Researcher: The target is a plasmid stabilization protein from unclassified Bacteroidota: MELIVNGQFYRDISNYTNHHLLGEINKAMSVVENSQNINQIQYLKKLAQYKIHYRIQVANDYRIGIIIRGNTVWFARFGHRNIFYKKLFP

The starting nanobody, numbered sequentially along its chain, is: QVQLQESGGGLVQAGGSLRLSCTTSGLISFMASISWFRQAPGEEREFVGAIRLFSGRTDYADSVKGRFTISRDNAKNTFYLQMNSLKTEDTAVYYCAASRISSARTVEEIDYWGQGTQVTVSS

Structure prediction before any mutation:
């Protein structure tokens, strides 16, 4: 699948310095690029009441917010589960 | 910020080989692709090839397929363009580029540019 890294996603992850967490984010992005369709993306869940908004769970407590249209995945937001659904994404 | 610096350009005879280096700094790990472009005098910048940063897949312009190879050294944050079987028409300034778009192939899709390095292929 094709990737677009949104500017806000880039800014969200720039707030983190933990190497393990950053490595897990990179692994999740690699899985998405190597996937041919959404059914091959692990830890993926569609947001309730949304048609094209999904999240990927990373390092248990973190979420990547993505928007999927056709074969293209926009990486939109990143944050801790405690604030992710309330303040960041969709 | 992402910064890119090319090196390794020079004069080479046709049929020869040259390896260009692109040293990167900043948050390169969250770009989606690194690419090489080139510009001959009086022409627009043209796509040479790219590597997708997350999958490592490479893609090349038809004019360089089989002759040019992109690789990376993660330990040194460096990308290479190995150019083999060089032709006089390969003479250009070569640019390293970074994009937040994994499939970037056009100048408009590039977020960051290096300063360029001259490659001159003599007959």
């Amino acid at each position: 699948m094709e990737l677009i890294v949104n500017g806000q996603f880039y800014r969200d992850i720039s707030n983190y310095t933990n190497h393990h967490l950053l490595g897990e984010i990179n692994k999740a992005m690699s899985v998405v690029e190597n996937s041919q369709n959404i059914n091959q993306i692990q830890y993926l869940k569609k947001l309730a009441q949304y048609k094209i908004h999904y999240r990927i769970q990373v390092a248990n407590d973190y979420r990547i917010g993505i928007i999927i249209r056709g074969n293209t995945v926009w990486f939109a937001r990143f944050g801790h589960r405690n604030i992710f659904y309330k303040k960041l994404f969709p | 910020q992402v910064q890119l610096q090319e090196s390794g350009g020079g004069l080479v005879q046709a049929g020869g080989s040259l390896r260009l280096s692109c040293t990167t700094s900043g948050l390169i790990s969250f770009m989606a692709s690194i690419s090489w472009f080139r510009q001959a005098p009086g022409e627009e910048r043209e796509f040479v090839g790219a590597i997708r940063l997350f999958s490592g897949r490479t893609d090349y312009a038809d004019s360089v397929k089989g002759r040019f190879t992109i690789s990376r050294d993660n330990a040194k944050n460096t990308f290479y363009l190995q150019m083999n079987s060089l032709k006089t028409e390969d003479t250009a300034v070569y640019y390293c580029a970074a994009s937040r778009i994994s499939s970037a192939r056009t100048v408009e899709e590039i977020d960051y540019w290096g300063q360029g390095t001259q490659v001159t292929v003599s007959s």

Modeller: Every structure and every effect of a mutation discussed here is a computed prediction rather than a measurement.

Researcher: Do the nanobody mutations L27->N, S29->T and S102->T weaken the interaction with the target?

Modeller: Yes, they are predicted to weaken it. In CDR1, N27 still rests against target Y10 and adds a backbone hydrogen bond, while T29 only grazes target N26. In CDR3, T102 keeps serine's bonds to target E2 and L3. Binder R52 gains a salt bridge to target E33, but binder M31 leaves Y10 and binder R100 loses a hydrogen bond to target V5. Those losses may outweigh the gains.

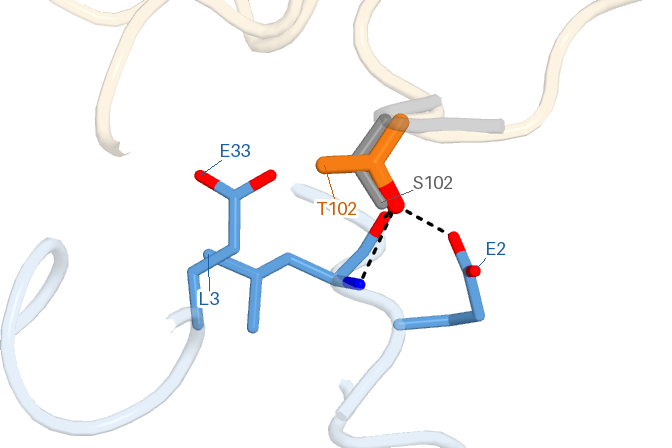
S102->T beside target E2, L3 and E33, with the old side chain gray, the new one orange and target residues blue. Dashes in these pictures mark polar contacts in a single prediction; some don't hold up in repeat predictions, and the text doesn't count them.

Researcher: How do R100->W and S102->T alter the interaction?

Modeller: The predicted interaction is diminished. W100 in CDR3 keeps the backbone pairing with target V5 and reaches target Y10, but lacks arginine's additional hydrogen bond to V5. Binder M31 again leaves Y10. T102 preserves its contacts, which points tentatively to the tryptophan.

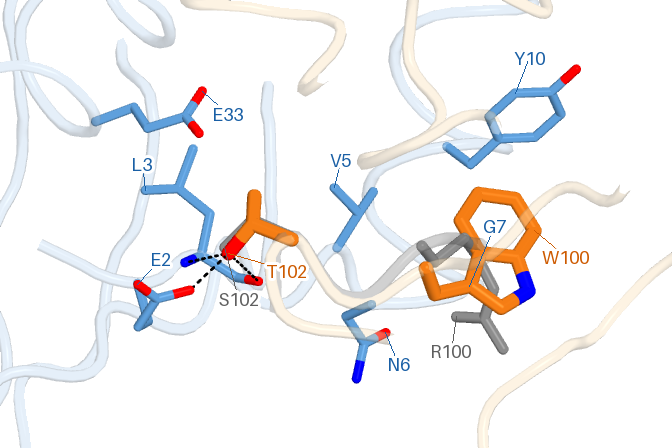
R100->W and S102->T near target E2, L3, V5 and Y10.

Researcher: Does the variant with S29->G, F54->I and S102->D retain, exceed or fall short of the baseline's binding?

Modeller: It falls far short in the prediction, with no reliable bound arrangement. Binder S29 has little contact to lose, but F54 in CDR2 normally covers target L3, M29, S30 and E33. Aspartate at 102 would put a negative charge beside target E2. Repulsion is plausible, though these mutations cannot be separated.

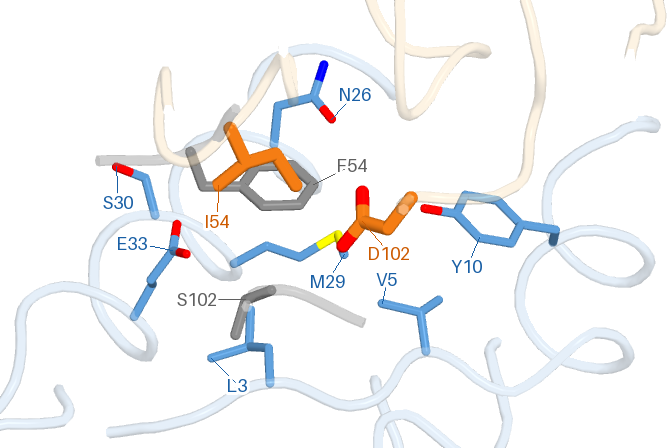
F54->I and S102->D with target residues including L3, M29, S30 and E33.

Researcher: Is the variant with L27->M and A32->K better, worse or the same at binding?

Modeller: Much worse, as modelled, and the nanobody finds no convincing position. Binder L27 normally leans on target Y10, and A32 in CDR1 just brushes target V5 and E33. Lysine may be hard to accommodate by the nonpolar valine, but the methionine could also contribute.

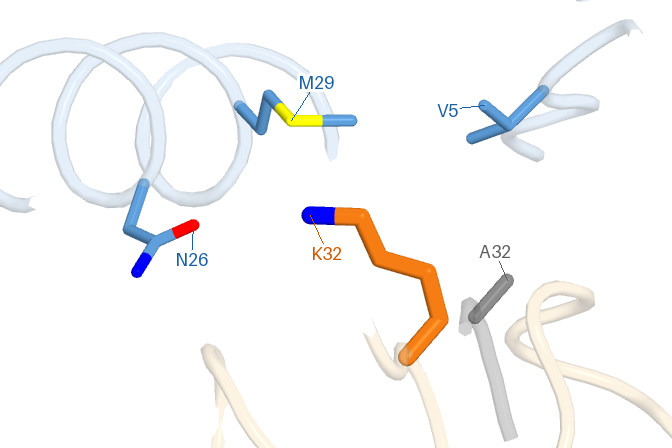
A32->K near target V5, N26 and M29.

Researcher: What is the consequence of S29->Q and S102->T for target engagement?

Modeller: Probably no change in predicted engagement, so the baseline stays. Q29 only skims target L22 and N26. T102 keeps serine's hydrogen-bonding hydroxyl and, with an extra methyl group, also touches target E33. Both look tolerated.

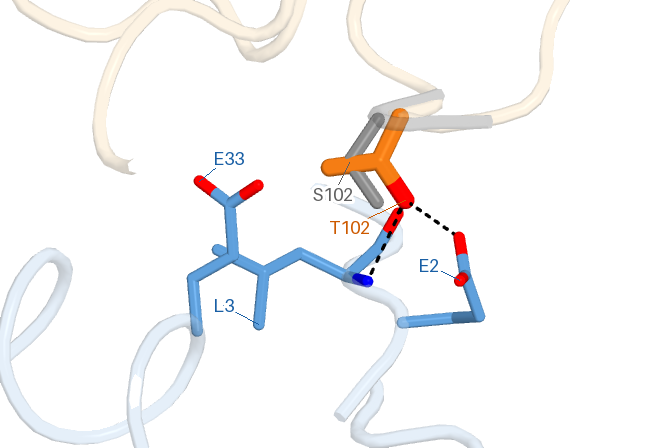
S102->T alongside target E2, L3 and E33.

Researcher: Are L27->V and A32->N predicted to strengthen or weaken binding?

Modeller: They are predicted to weaken it greatly, leaving no dependable complex to inspect. Valine shortens the side chain that meets target Y10, and asparagine brings a polar amide toward target V5. Either could be costly.

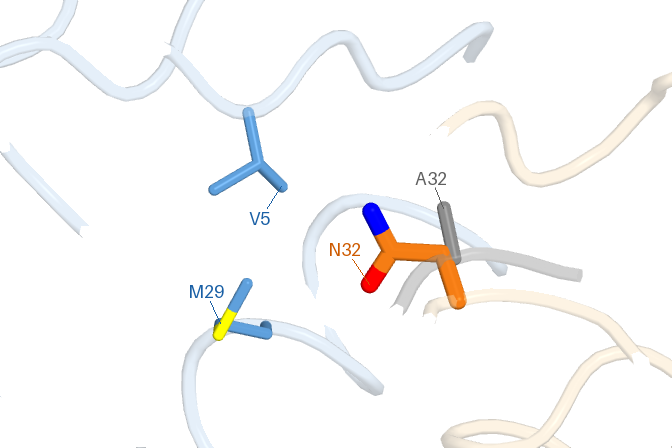
A32->N next to target V5 and M29.

Researcher: Do A32->Y, S102->Y and S103->N weaken the interaction?

Modeller: Yes, the predicted interaction is far weaker, and its geometry is uncertain. Binder S102 normally lies against target L3 in a strand, with S103 at the fringe of target E2. Tyrosines at both 32 and 102 may crowd this region, though the asparagine's part is unknown.

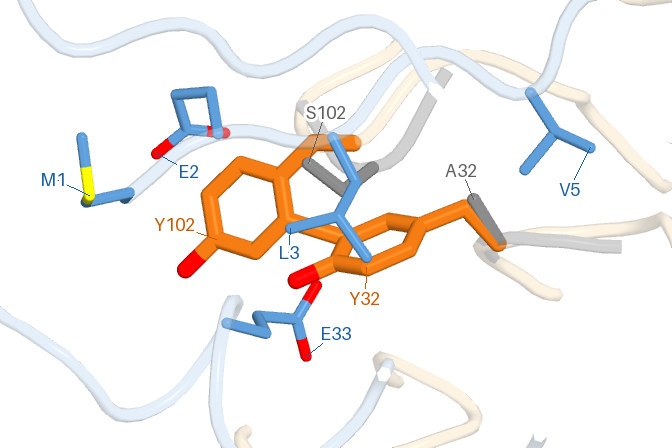
S102->Y and A32->Y laid onto the baseline's pose, near target E2, L3, V5 and E33.

Researcher: How do R52->S, R100->I and S103->F alter the interaction?

Modeller: It is sharply diminished in the prediction, with no trustworthy docking. Serine cannot replace the salt bridge from R52 in CDR2 to target E2. Isoleucine has no side-chain donor for target V5, and F103 brings a large nonpolar ring toward E2. Each is a possible cause.

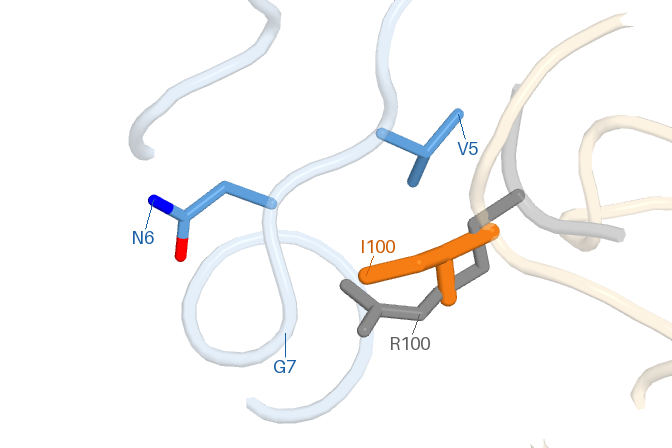
R100->I beside target V5, N6 and G7.

Researcher: Do I101->R and S102->T retain, exceed or fall short of the baseline's binding?

Modeller: They are predicted to exceed it, and both enter the baseline. R101 in CDR3 lies against target I4 as isoleucine did, presumably using its hydrocarbon stem, and T102 keeps the bonds to target E2 and L3. Threonine brings no benefit in its earlier combinations, so arginine may matter more, but the contacts do not explain the gain.

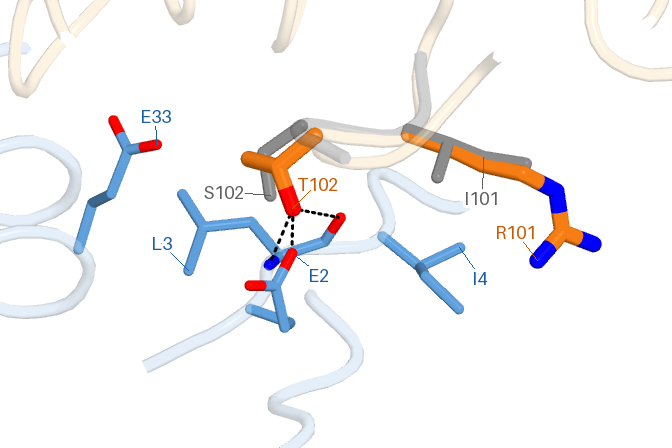
I101->R and S102->T with target E2, L3, I4 and E33.

Researcher: Is the variant with F54->L and S55->M better, worse or the same?

Modeller: Far worse in predicted binding, with no settled placement. In the baseline, these CDR2 neighbours meet the target helix bearing M29, S30 and E33, and S55 sits against E33. Shrinking one side chain while making the other longer and nonpolar may disrupt that fit.

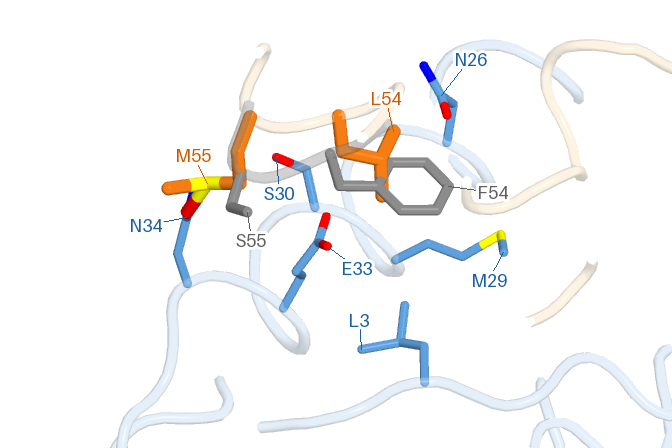
F54->L and S55->M near target M29, S30, E33 and N34.

Researcher: What do S29->G and L53->T do to engagement?

Modeller: Probably stronger engagement, by the prediction, and both are carried forward. G29 keeps the hydrogen bond that S29 makes to target N26 in the baseline, which uses the backbone. L53 in CDR2 hardly meets target E33, and T53 has no consistent contact. Binder F54 now reaches target N26 and binder R100 reaches target G7, suggesting that the benefit comes indirectly from loop adjustments.

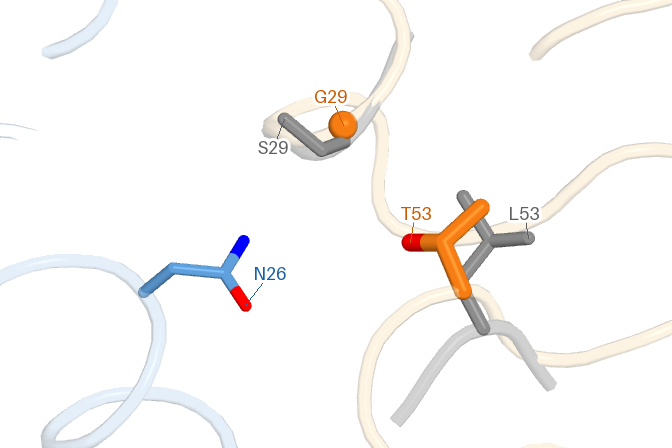
S29->G and L53->T with target N26.

Researcher: Are S55->D and R100->S predicted to strengthen or weaken binding?

Modeller: They are predicted to weaken it severely, and no clear binding mode emerges. Binder S55 hydrogen-bonds to target E33, which would likely repel an aspartate. Serine at 100 also removes most of the side chain that lies along target V5 and G7.

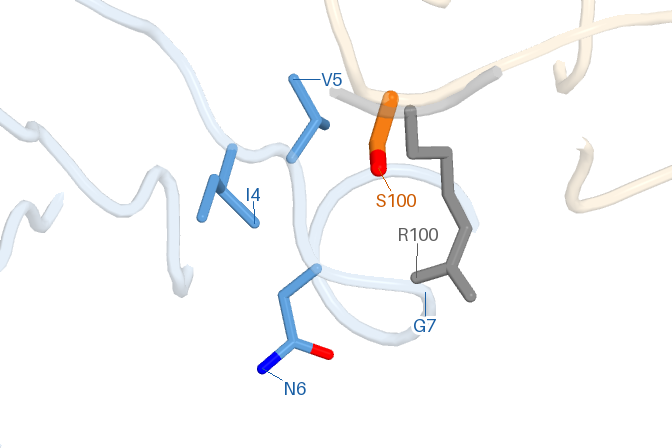
R100->S near target I4, V5, N6 and G7.

Researcher: Do S55->D and S103->M weaken the interaction?

Modeller: Yes, drastically, according to a prediction that again offers no reliable complex. Both baseline serines hydrogen-bond to target glutamates, S55 to E33 and S103 to E2. Neither replacement has a hydroxyl to donate. Binder R100 is intact here, so its loss is not needed for such a collapse.

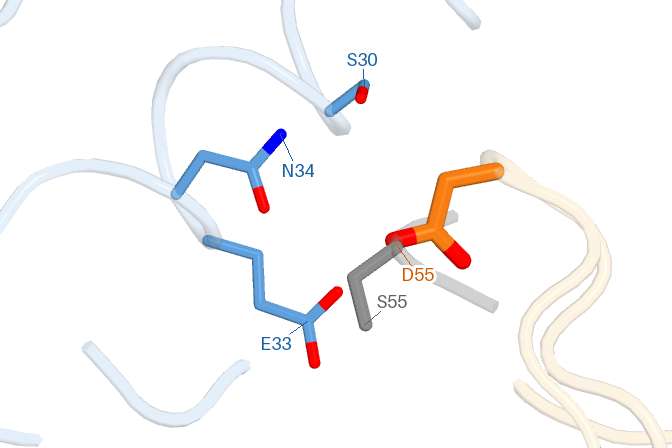
S55->D beside target S30, E33 and N34.

Researcher: How do F54->L and R100->W alter the interaction?

Modeller: The modelled interaction is diminished. Binder F54 touches target L3, N26, M29 and S30, whereas L54 holds only M29. W100 keeps the backbone pairing with target V5 and gains Y10, but gives up G7 and the extra bond to V5. The reduced coverage of the helix may go uncompensated.

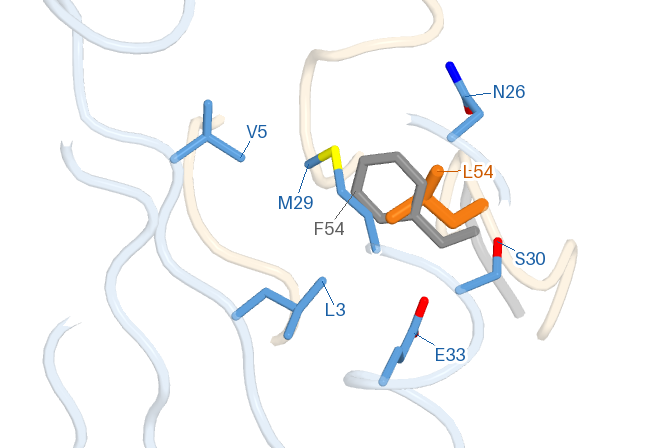
F54->L with target residues including L3, N26, M29 and S30.

Researcher: Do R100->I and S103->A retain, exceed or fall short of the baseline's binding?

Modeller: They fall far short in predicted binding. I100 keeps the backbone pairing with target V5 and touches target I4, but loses G7 and arginine's additional hydrogen bond. A103 cannot make serine's bond to target E2, and binder G29 loses its bond to target N26. The new nonpolar contact apparently cannot offset these losses.

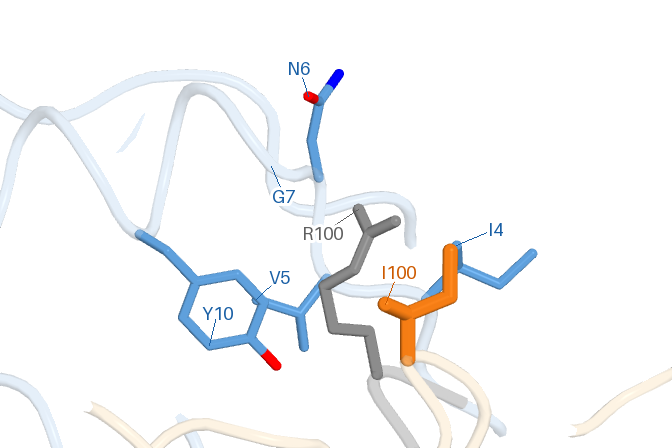
R100->I near target I4, V5, G7 and Y10.

Researcher: Is the variant with S55->D and S103->L better, worse or the same?

Modeller: Much worse, as computed, with no credible bound structure. Again the hydroxyls serving target E33 and E2 are both gone. All the variants carrying D55 fare this way, which fits charge repulsion, although each also has another mutation.

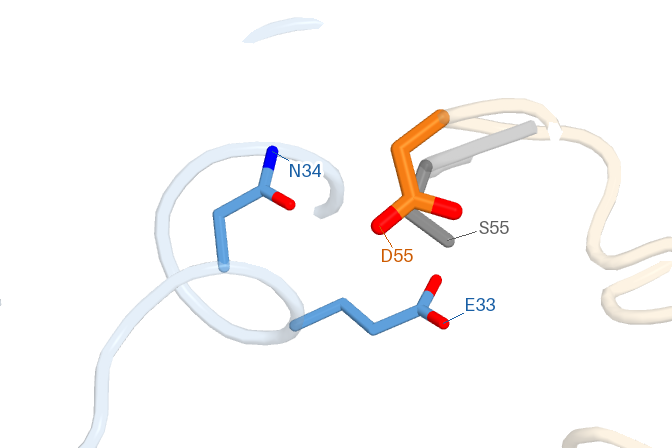
S55->D laid onto the baseline's pose, beside target E33 and N34.

Researcher: What is the consequence of G29->Y, R100->G and T102->A for engagement?

Modeller: Probably weaker engagement in the prediction. Y29 keeps the backbone bond to target N26, and G100 and A102 still pair with the backbone of target V5 and L3. Gone are the packing at 100, threonine's side-chain hydrogen bonds and binder S103's bond to target E2. Backbone pairing seems to preserve the arrangement, with side chains adding to its predicted strength.

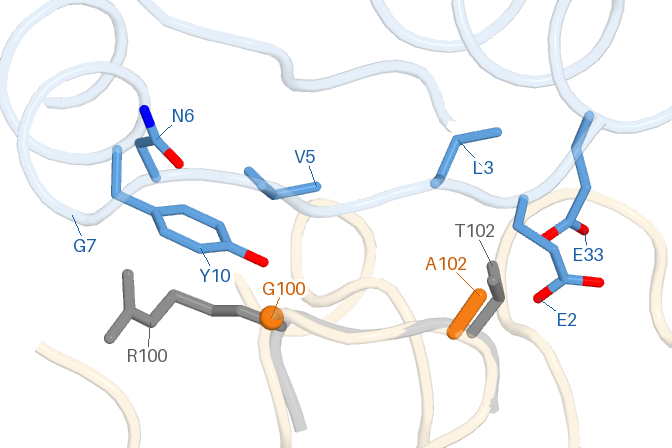
R100->G and T102->A with target residues including E2, L3, V5 and G7.

Researcher: Are A32->L, F54->L and R100->F predicted to strengthen or weaken binding?

Modeller: They are predicted to strengthen it, and all three join the baseline. Where alanine barely reaches target V5, L32 nestles against L3, I4 and V5. F100 keeps the backbone pairing and lies against V5 and Y10. L54 again holds only target M29, while binder G29 and S55 lose backbone hydrogen bonds. The earlier F54->L and R100->W variant has similar contacts at 54 and 100, so L32 is a likely contributor, though phenylalanine may also fit better than tryptophan.

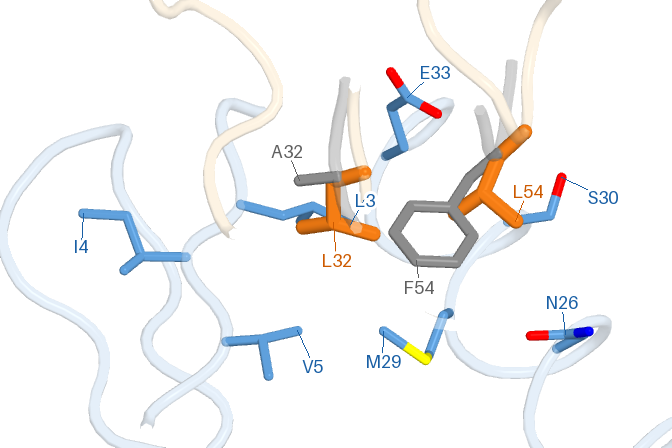
A32->L and F54->L near target L3, I4, V5 and M29.

Researcher: Which design is best overall?

Modeller: That one, with predicted binding far better than the start and a confidently modelled interface. It carries S29->G, A32->L, L53->T, F54->L, R100->F, I101->R and S102->T.

Its sequence is: QVQLQESGGGLVQAGGSLRLSCTTSGLIGFMLSISWFRQAPGEEREFVGAIRTLSGRTDYADSVKGRFTISRDNAKNTFYLQMNSLKTEDTAVYYCAASFRTSARTVEEIDYWGQGTQVTVSS

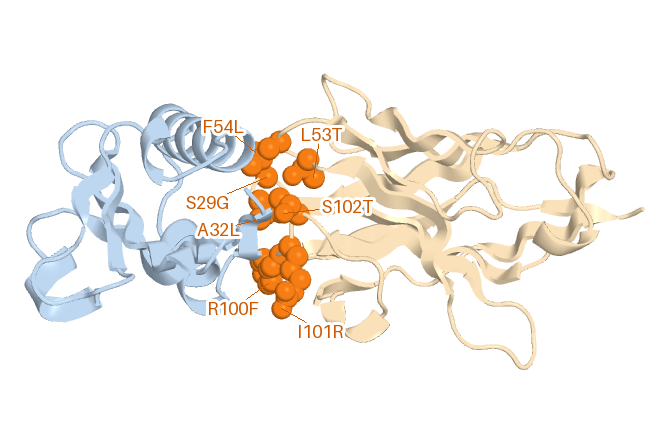
The whole final complex, with the target pale blue, the binder pale orange and side chains that differ from the start as orange spheres.

Researcher: What does this target want from a binder?

Modeller: The predictions favor a CDR3 that pairs with the target's strand, through the backbone of binder 100 and 102 to target V5 and L3. The best combination has phenylalanine at 100 against V5 and Y10, arginine at 101 along I4, and a small hydroxyl-bearing residue at 102 for E2.

They also favor nonpolar coverage of the strand and neighbouring helices. Binder L32 covers target L3, I4 and V5, L27 covers Y10, I13 and S14, and L54 meets M29. Binder F30, never mutated, spans Y10, I13, L22, I25, N26 and M29. Around target E2 and E33, the preference is for positive charge or hydrogen-bond donors: binder R52 forms salt bridges to both, and every variant replacing S55 or S103 is predicted to be much worse.

The choices to avoid appear to be aspartate at 55 or 102, tyrosine at 102, polar or charged side chains at 32, and very small residues, isoleucine or tryptophan at 100. Every step combines mutations, so these preferences remain inferences from the predictions.